Researcher: The target is an HNH domain-containing protein from Gammaproteobacteria: MINIKPDWKTSLEDIFTIIRSKNNSDRQTLLAIDNYLKFRMMRYIIYRKNLQCLERGYFECFQVNALKNCYDSDTKALKALKGNLVNNIKTQNEFLLKKCPYCLVREPNTWDHYMPKSNFPEYSVFSANLIWVCEQCNNKKSNKLVEDTKRAIHTYFDTIPNKSLLKCSVTVVDRTTPLPFFYINNFERSPAIDSLIKHFEAFNLAELYRSEASTSISLILQELANNFPNGITQEAMDEALGSKFSAIPISWGDNYWEAALLEGMRECRDLVGVVNEIAKKRVARWTRQ

The starting design is an 80-residue minibinder: VASEAFELLLEILKFLSKFSPDFKYLYEALKGKKFDDSDADKLFDQLEDAARSSSNNGDDNSIDIEEIVDDFIEAREEDE

In silico complex, binder last:
């Protein structure tokens, strides 16, 4: 996965700017607990790497409603906060405007409350708690952190391993059907690697990547068959796959699924046969009179 | 030796001191001190609880951050 550096100072400023912009009733409700809210924001930042240990705040029902309304009412101040967050993504790693940080497959289109708004209404407009993600990952994450062990990598605060840990094993069935299988290499164990494994499992990334890879493999093998109509050697395949791997930008991180796929394809010796069967069939079709 | 968490707490307090006299006092009282994670967490819990109690009682009085910090520092110095 990929980190973005947080701006917790802006996060602290923005929540109180939003509170001061609220209607008189909500504003008075929330300003009456101003110091408590500040301590709750500080505790989030202090616990930023261990948010599963963060206990829920204590609020009366009318306070909970006022806190939730800060997000549910799309005020000018909230729109400005969201715009600043998107601009921060753009300046740090524009790839994350196109790919959700949880899966790196789908385009982000919604805000995830990393600590869920239902359980932590005080963080509803705390911008360090707002992650730009795809709807599918947002739905899959849900409230799981509240009950248990941390199961999602925090894009802003969690350490991303400095290793290529996402792997793909490619095998061929019936000499024609490539089957990709994605997994996290866990021969070495660390808290960071354990977090990646939990994230991979929680978002069902093995199945998601298998599904995406099936299309990608088909297109790659077809392209190779087109470029080598008389057959490809293993050496030429290794070079072509290596060239595709090298074209993946470094800013996309060490654990990008297409890179893992290309490495797995390069290790699969049976793919040469698959390409050459495709090439034979294509030549026959093109020469039909 | 101060913990990484306490140093972060001080940095946040320094920032908040620009906007709140209570947090300005807290920052000034704690800068230059060195607490481990356990002591920093205990102090923070006492301050958070006091802030919650003040709000929950409908009390118009601010938390007495000065008293809480002074008592906490004195208790730790006596234990040394």
């Amino acid at each position: 996965m990929i980190n973005i550096k947080p701006d917790w100072k802006t996060s602290l400023e923005d929540i109180f700017t939003i509170i001061r912009s609220k209607n008189n009733s909500d504003r008075q409700t929330l300003l009456a607990i101003d110091n408590y809210l500040k301590f709750r924001m500080m505790r989030y930042i202090i616990y930023r790497k261990n948010l599963q240990c963060l206990e829920r705040g204590y609020f009366e029902c009318f306070q909970v409603n006022a806190l939730k309304n800060c997000y549910d009412s799309d005020t000018k101040a909230l729109k400005a906060l969201k715009g600043n967050l998107v601009n921060n993504i753009k300046t740090q790693n524009e790839f994350l405007l196109k790919k959700c940080p949880y899966c790196l497959v789908r385009e982000p289109n919604t805000w995830d409350h990393y600590m869920p708004k239902s359980n932590f209404p005080e963080y509803s407009v705390f911008s360090a708690n707002l992650i730009w993600v795809c709807e599918q990952c947002n739905n899959k994450k849900s409230n799981k952190l509240v009950e248990d062990t941390k199961r999602a990598i925090h894009t802003y605060f969690d350490t991303i391993p400095n290793k290529s840990l996402l792997k793909c094993s490619v095998t061929v069935v019936d000499r024609t059907t490539p089957l990709p299988f994605f997994y996290i290499n866990n021969f070495e164990r660390s808290p960071a690697i354990d977090s990646l494994i939990k994230h991979f499992e929680a978002f069902n990334l093995a199945e998601l990547y298998r599904s995406e890879a099936s299309t990608s493999i088909s297109l790659i093998l077809q392209e190779l068959a087109n470029n080598f109509p008389n057959g490809i050697t293993q050496e030429a395949m290794d070079e072509a796959l290596g060239s595709k791997f090298s074209a993946i930008p470094i800013s996309w991180g060490d654990n990008y699924w297409e890179a893992a796929l290309l490495e797995g394809m390069r290790e699969c010796r049976d793919l040469v046969g698959v390409v050459n069967e495709i090439a034979k069939k294509r030549v026959a079709r093109w020469t039909r009179q | 030796v101060a913990s990484e968490a306490f140093e972060l707490l001080l940095e946040i307090l320094k920032f908040l001191s620009k906007f709140s006299p209570d947090f300005k006092y807290l920052y000034e009282a704690l800068k230059g001190k060195k607490f481990d994670d356990s002591d920093a967490d205990k102090l923070f819990d006492q301050l958070e609880d006091a802030a919650r109690s003040s709000s929950n009682n409908g009390d118009d009085n601010s938390i007495d951050i000065e008293e809480i910090v002074d008592d906490f520092i004195e208790a730790r110095e006596e234990d040394e």

Where does it sit?

Modeller: On a mostly helical site, where the target's hydrophobic Trp8, Tyr36, Phe39, Met42, Ile45 and Ile46 lie beside its positively charged Lys38, Arg40 and Arg43. All structures and outcomes here come from computational predictions assessed at the interface, not from measurements.

Researcher: What does Phe23→Met do in the binder's second helix?

Modeller: It ranks worse. The ring lay against target Lys38, Phe39 and Met42; methionine keeps only Met42, and the binder sits differently.

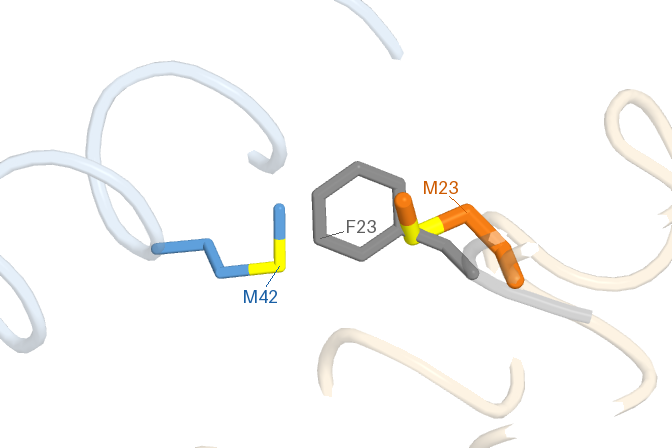
Phe23→Met near target Met42, with the old binder overlaid on the new pose (old side chain gray, new orange, target blue). These views use one predicted model apiece and draw its polar contacts as dashes; the text goes by what most predictions agree on, which may be fewer bonds.

Researcher: And Phe23→Glu?

Modeller: It is predicted to be harmless, with no gain, so the parent sequence stays. The pose again changes, and glutamate only grazes target Met42. The contacts don't explain why it fares better than methionine.

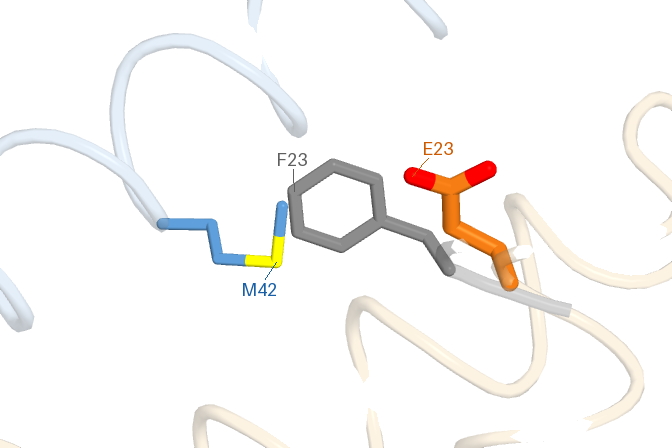
Phe23→Glu near target Met42, with the old binder overlaid on the new pose.

Researcher: What about Glu48→Gly + Arg52→Lys + Ile63→Met?

Modeller: This mutant ranks far worse. Glycine gives up salt bridges to target Arg40 and Arg43. In a shifted pose, position 52 trades target Tyr36 and Tyr58 for Tyr47 and Cys53, and position 63 leaves target Asn35. No single mutation can be blamed.

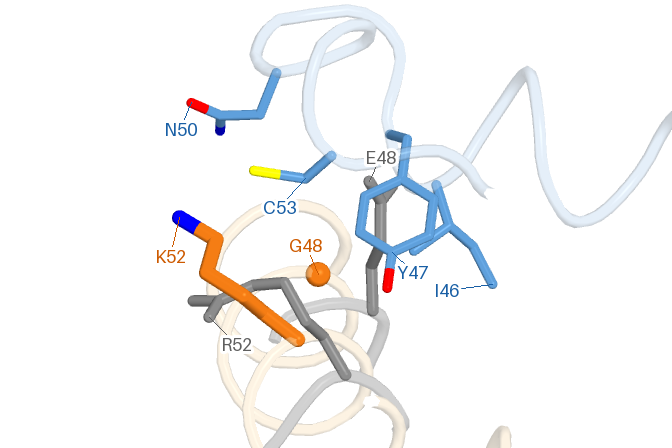
Glu48→Gly + Arg52→Lys near target Ile46, Tyr47 and Cys53, with the old binder overlaid on the new pose.

Researcher: Asp41→Leu + Leu47→Lys + Arg52→Gln?

Modeller: That is computed to be strongly unfavorable, and the binder cannot be placed reliably. Originally, the aspartate paired with target Arg43 and Tyr47, the leucine met Phe39, and the arginine met Tyr36 and Tyr58. Removing a salt bridge while putting charge beside a hydrophobic ring may be costly.

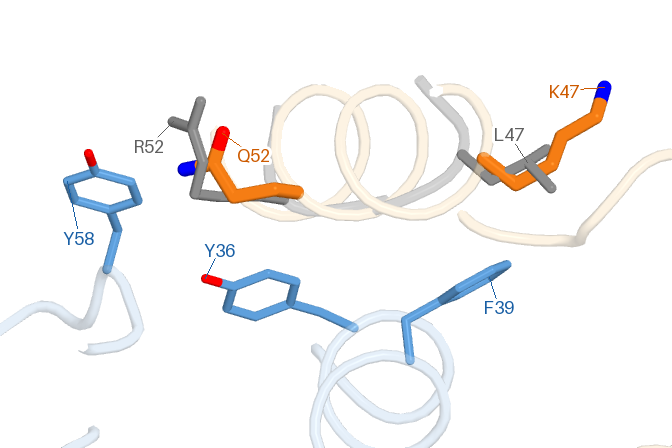
Leu47→Lys + Arg52→Gln with target Tyr36, Phe39 and Tyr58.

Researcher: How does Glu4→Gln + Ser20→Asp + Asp45→Tyr fare?

Modeller: It ranks worse. The pose shifts and glutamine reaches target Lys5, but neither of the other new residues finds a steady partner. Losing binder Asp45's salt bridge to target Arg43 plausibly contributes.

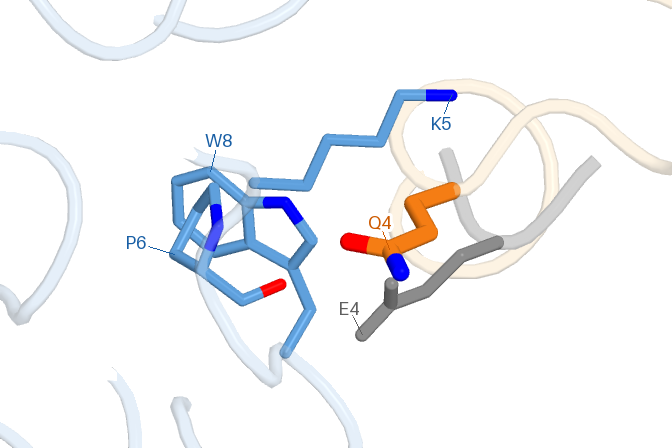
Glu4→Gln near target Lys5, Pro6 and Trp8, with the old binder overlaid on the new pose.

Researcher: And Glu11→His + Leu47→Ser + Ala51→Gly?

Modeller: The combination is predicted to be very harmful, leaving no trustworthy pose. Binder Glu11 rested on target Trp8, and the leucine and alanine both touched target Phe39. Serine and glycine offer less hydrophobic surface and may weaken the third helix.

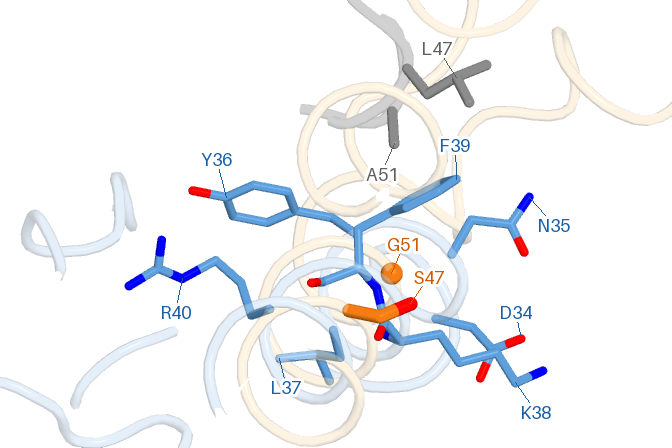
Leu47→Ser + Ala51→Gly overlaid on the earlier pose, near target Asn35, Tyr36 and Phe39.

Researcher: What about Glu48→Asp alone?

Modeller: It ranks worse. Aspartate keeps target Tyr36 and the Arg43 salt bridge, but loses Phe39 and the bridge to Arg40. Since the charge is unchanged, its shorter reach is the likely cause.

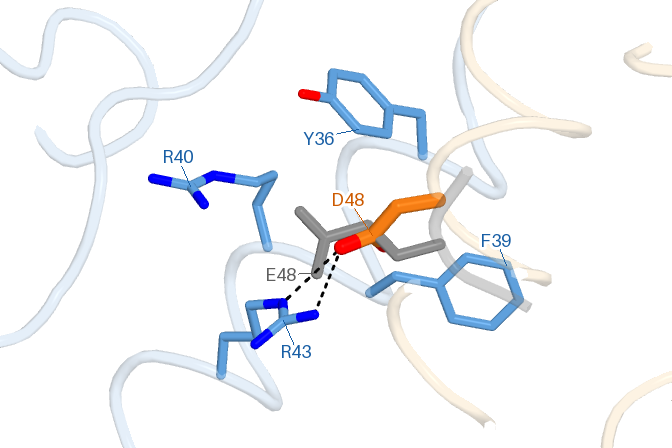
Glu48→Asp with target Tyr36, Phe39, Arg40 and Arg43.

Researcher: And Ser55→Met?

Modeller: This mutant ranks better and becomes the parent sequence. Serine touched target Ile33 and hydrogen-bonded to the backbone of Ala32. Methionine drops that bond but lies against both Ile33 and Tyr36, suggesting that this patch suits a longer hydrophobic side chain. Contacts also rearrange along the first helix, where binder Glu4 gains a salt bridge to target Lys49.

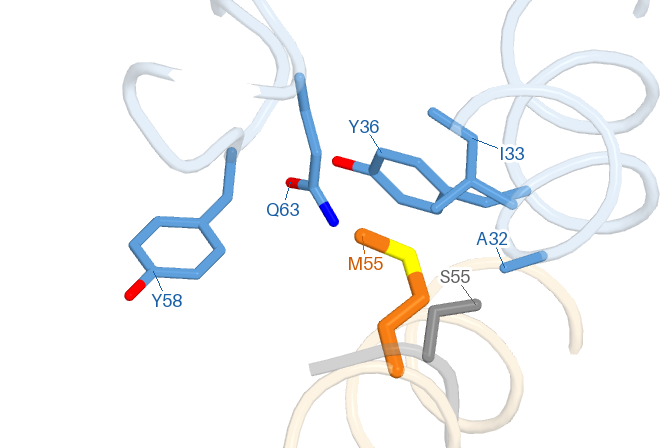
Ser55→Met with target Ala32, Ile33 and Tyr36.

Researcher: What comes of Asp45→Trp + Leu47→Ala + Ala51→Trp?

Modeller: It is computed to be highly unfavorable. Position 45 loses its salt bridge to target Arg43, though binder Ala47 still meets target Phe39. Binder Trp51 sits against target Ile33 and Tyr36 while binder Met55 loses both, so the large ring may displace its neighbor.

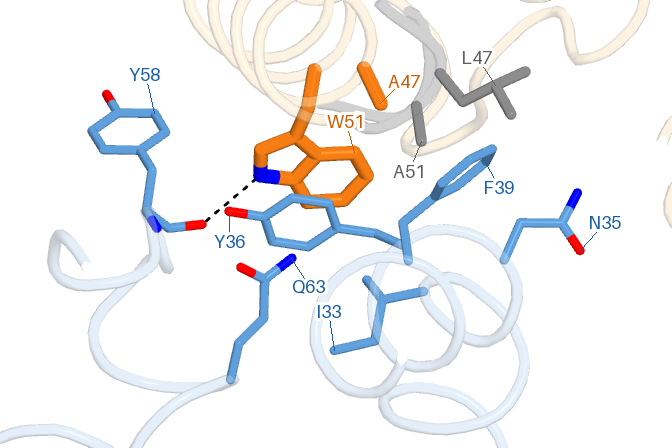
Leu47→Ala + Ala51→Trp with target Ile33, Tyr36, Phe39 and Tyr58.

Researcher: Ala51→Met by itself?

Modeller: It ranks far worse, with no dependable placement. Alanine nestled against target Tyr36 and Phe39, where there is probably little room for more.

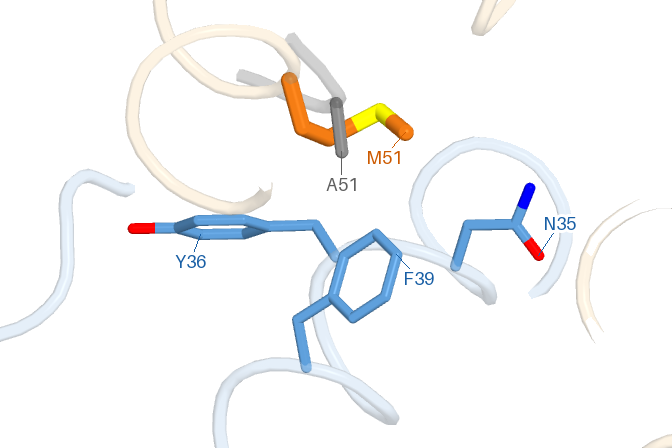
Ala51→Met with target Asn35, Tyr36 and Phe39.

Researcher: How about Leu16→Asp + Phe23→Trp + Arg52→Asp?

Modeller: Together they are predicted to be very harmful. Binder Asp16 forms a salt bridge with target Lys38 but approaches the like charge of target Glu13. Tryptophan broadens its contacts, and position 52 retains target Tyr36 and Tyr58. Repulsion may contribute, but the contacts don't fully explain the drop.

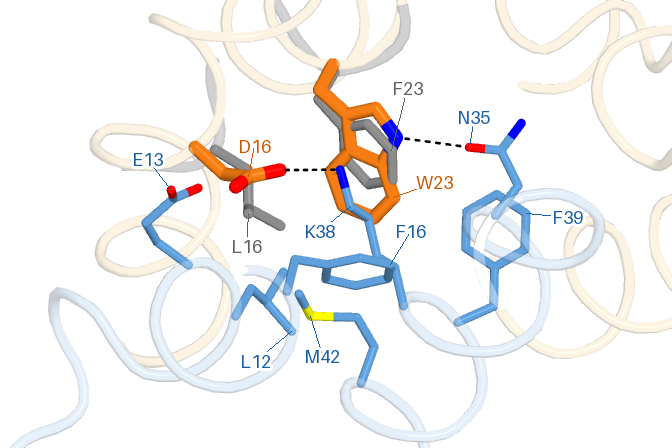
Leu16→Asp + Phe23→Trp with target Leu12, Glu13, Lys38 and Phe39.

Researcher: Glu48→Gln + Met55→Gln + Asn56→Lys?

Modeller: This ranks about the same and is not carried forward. Binder Gln48 loses the salt bridges but stays against target Tyr36 and hydrogen-bonds to Arg40. Binder Gln55 keeps only target Ile33, and the lysine brushes target Tyr58. Length may matter more than charge at position 48, although the other mutations could be compensating.

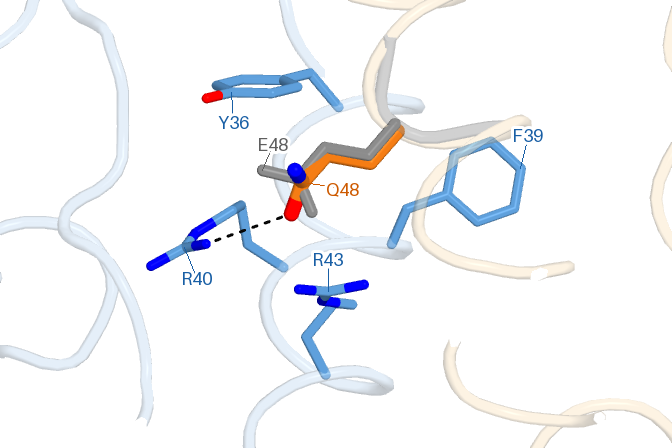
Glu48→Gln with target Tyr36, Phe39, Arg40 and Arg43.

Researcher: What does Phe15→Glu + Leu16→Arg + Ile63→Phe do?

Modeller: It is computed to be unfavorable. Position 15 lets go of target Lys9, Leu12 and Glu13. Arginine pairs with target Glu13 but sits near the positive Lys38, mirroring aspartate's problem. Binder Phe63 adds contact with target Asn35.

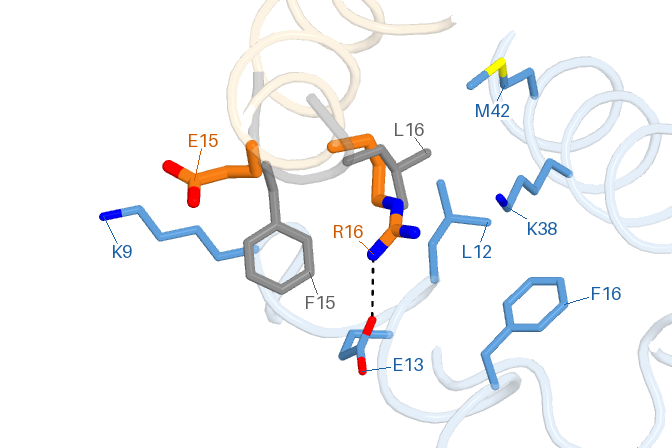
Phe15→Glu + Leu16→Arg with target Lys9, Leu12, Glu13 and Lys38.

Researcher: And Leu13→Ala + Phe23→Ile + Leu47→Val?

Modeller: The mutant ranks worse. Alanine scarcely reaches target Met42, which the leucine covered, while isoleucine and valine both still meet target Phe39. The smaller side chains may fill the interface less snugly.

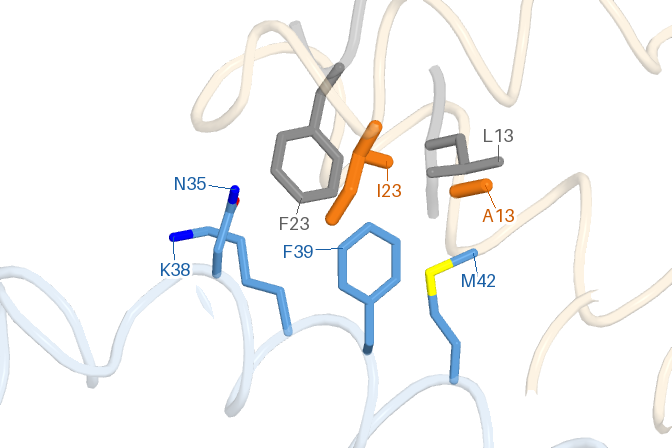
Leu13→Ala + Phe23→Ile with target Lys38, Phe39 and Met42.

Researcher: What about Leu8→Ile + Phe35→Leu + Ile63→Met?

Modeller: This is predicted to be helpful, and all three mutations are kept. Isoleucine retains target Trp8 and Ile45, binder position 35 has no steady target contact before or after, and position 63 leaves target Phe39. Elsewhere, binder Asp22, Phe23 and Leu26 regain target Asn35, Met42 and Phe39 respectively, while binder Ile12 loses target Met42 and Ile45. The benefit may be indirect, and no one mutation can be credited.

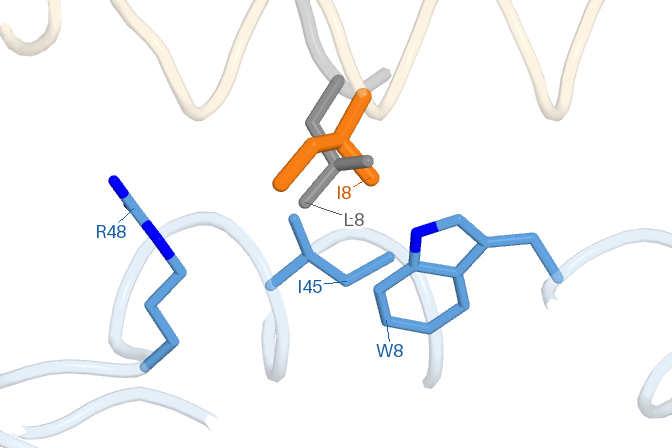
Leu8→Ile with target Trp8, Ile45 and Arg48.

Researcher: Which design is best overall?

Modeller: The one carrying Leu8→Ile + Phe35→Leu + Ser55→Met + Ile63→Met. It ranks far better than the start, with a confidently predicted interface: VASEAFEILLEILKFLSKFSPDFKYLYEALKGKKLDDSDADKLFDQLEDAARSSMNNGDDNSMDIEEIVDDFIEAREEDE

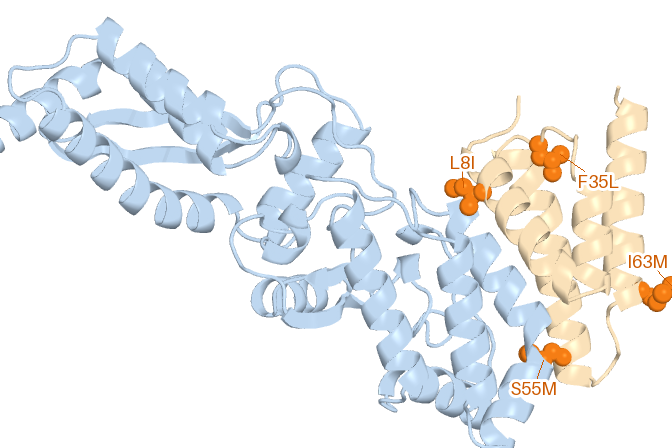
The final complex, with the target pale blue, the binder pale orange and changed side chains as orange spheres.

Researcher: So what does this target want from a binder?

Modeller: The predictions favor a hydrophobic center. Binder Ile8, Leu9, Ile12 and Leu13 cover the target's Trp8, Met42, Ile45 and Ile46, while binder Phe23, Leu26, Phe44 and Leu47 surround target Phe39. Alongside, the binder's acidic Asp41, Asp45 and Glu48 engage target Arg43, with Glu48 also reaching target Arg40.

Single mutations give the clearest guidance: glutamate's reach at binder position 48, a small alanine at 51 and methionine over serine at 55. Position 23 is ambiguous, since glutamate is tolerated but methionine is not. More tentatively, the combined mutants argue against shrinking the central leucines, removing the acids at 41 and 45, replacing Phe15's ring with an acid, or placing either charge at position 16, between target Glu13 and Lys38.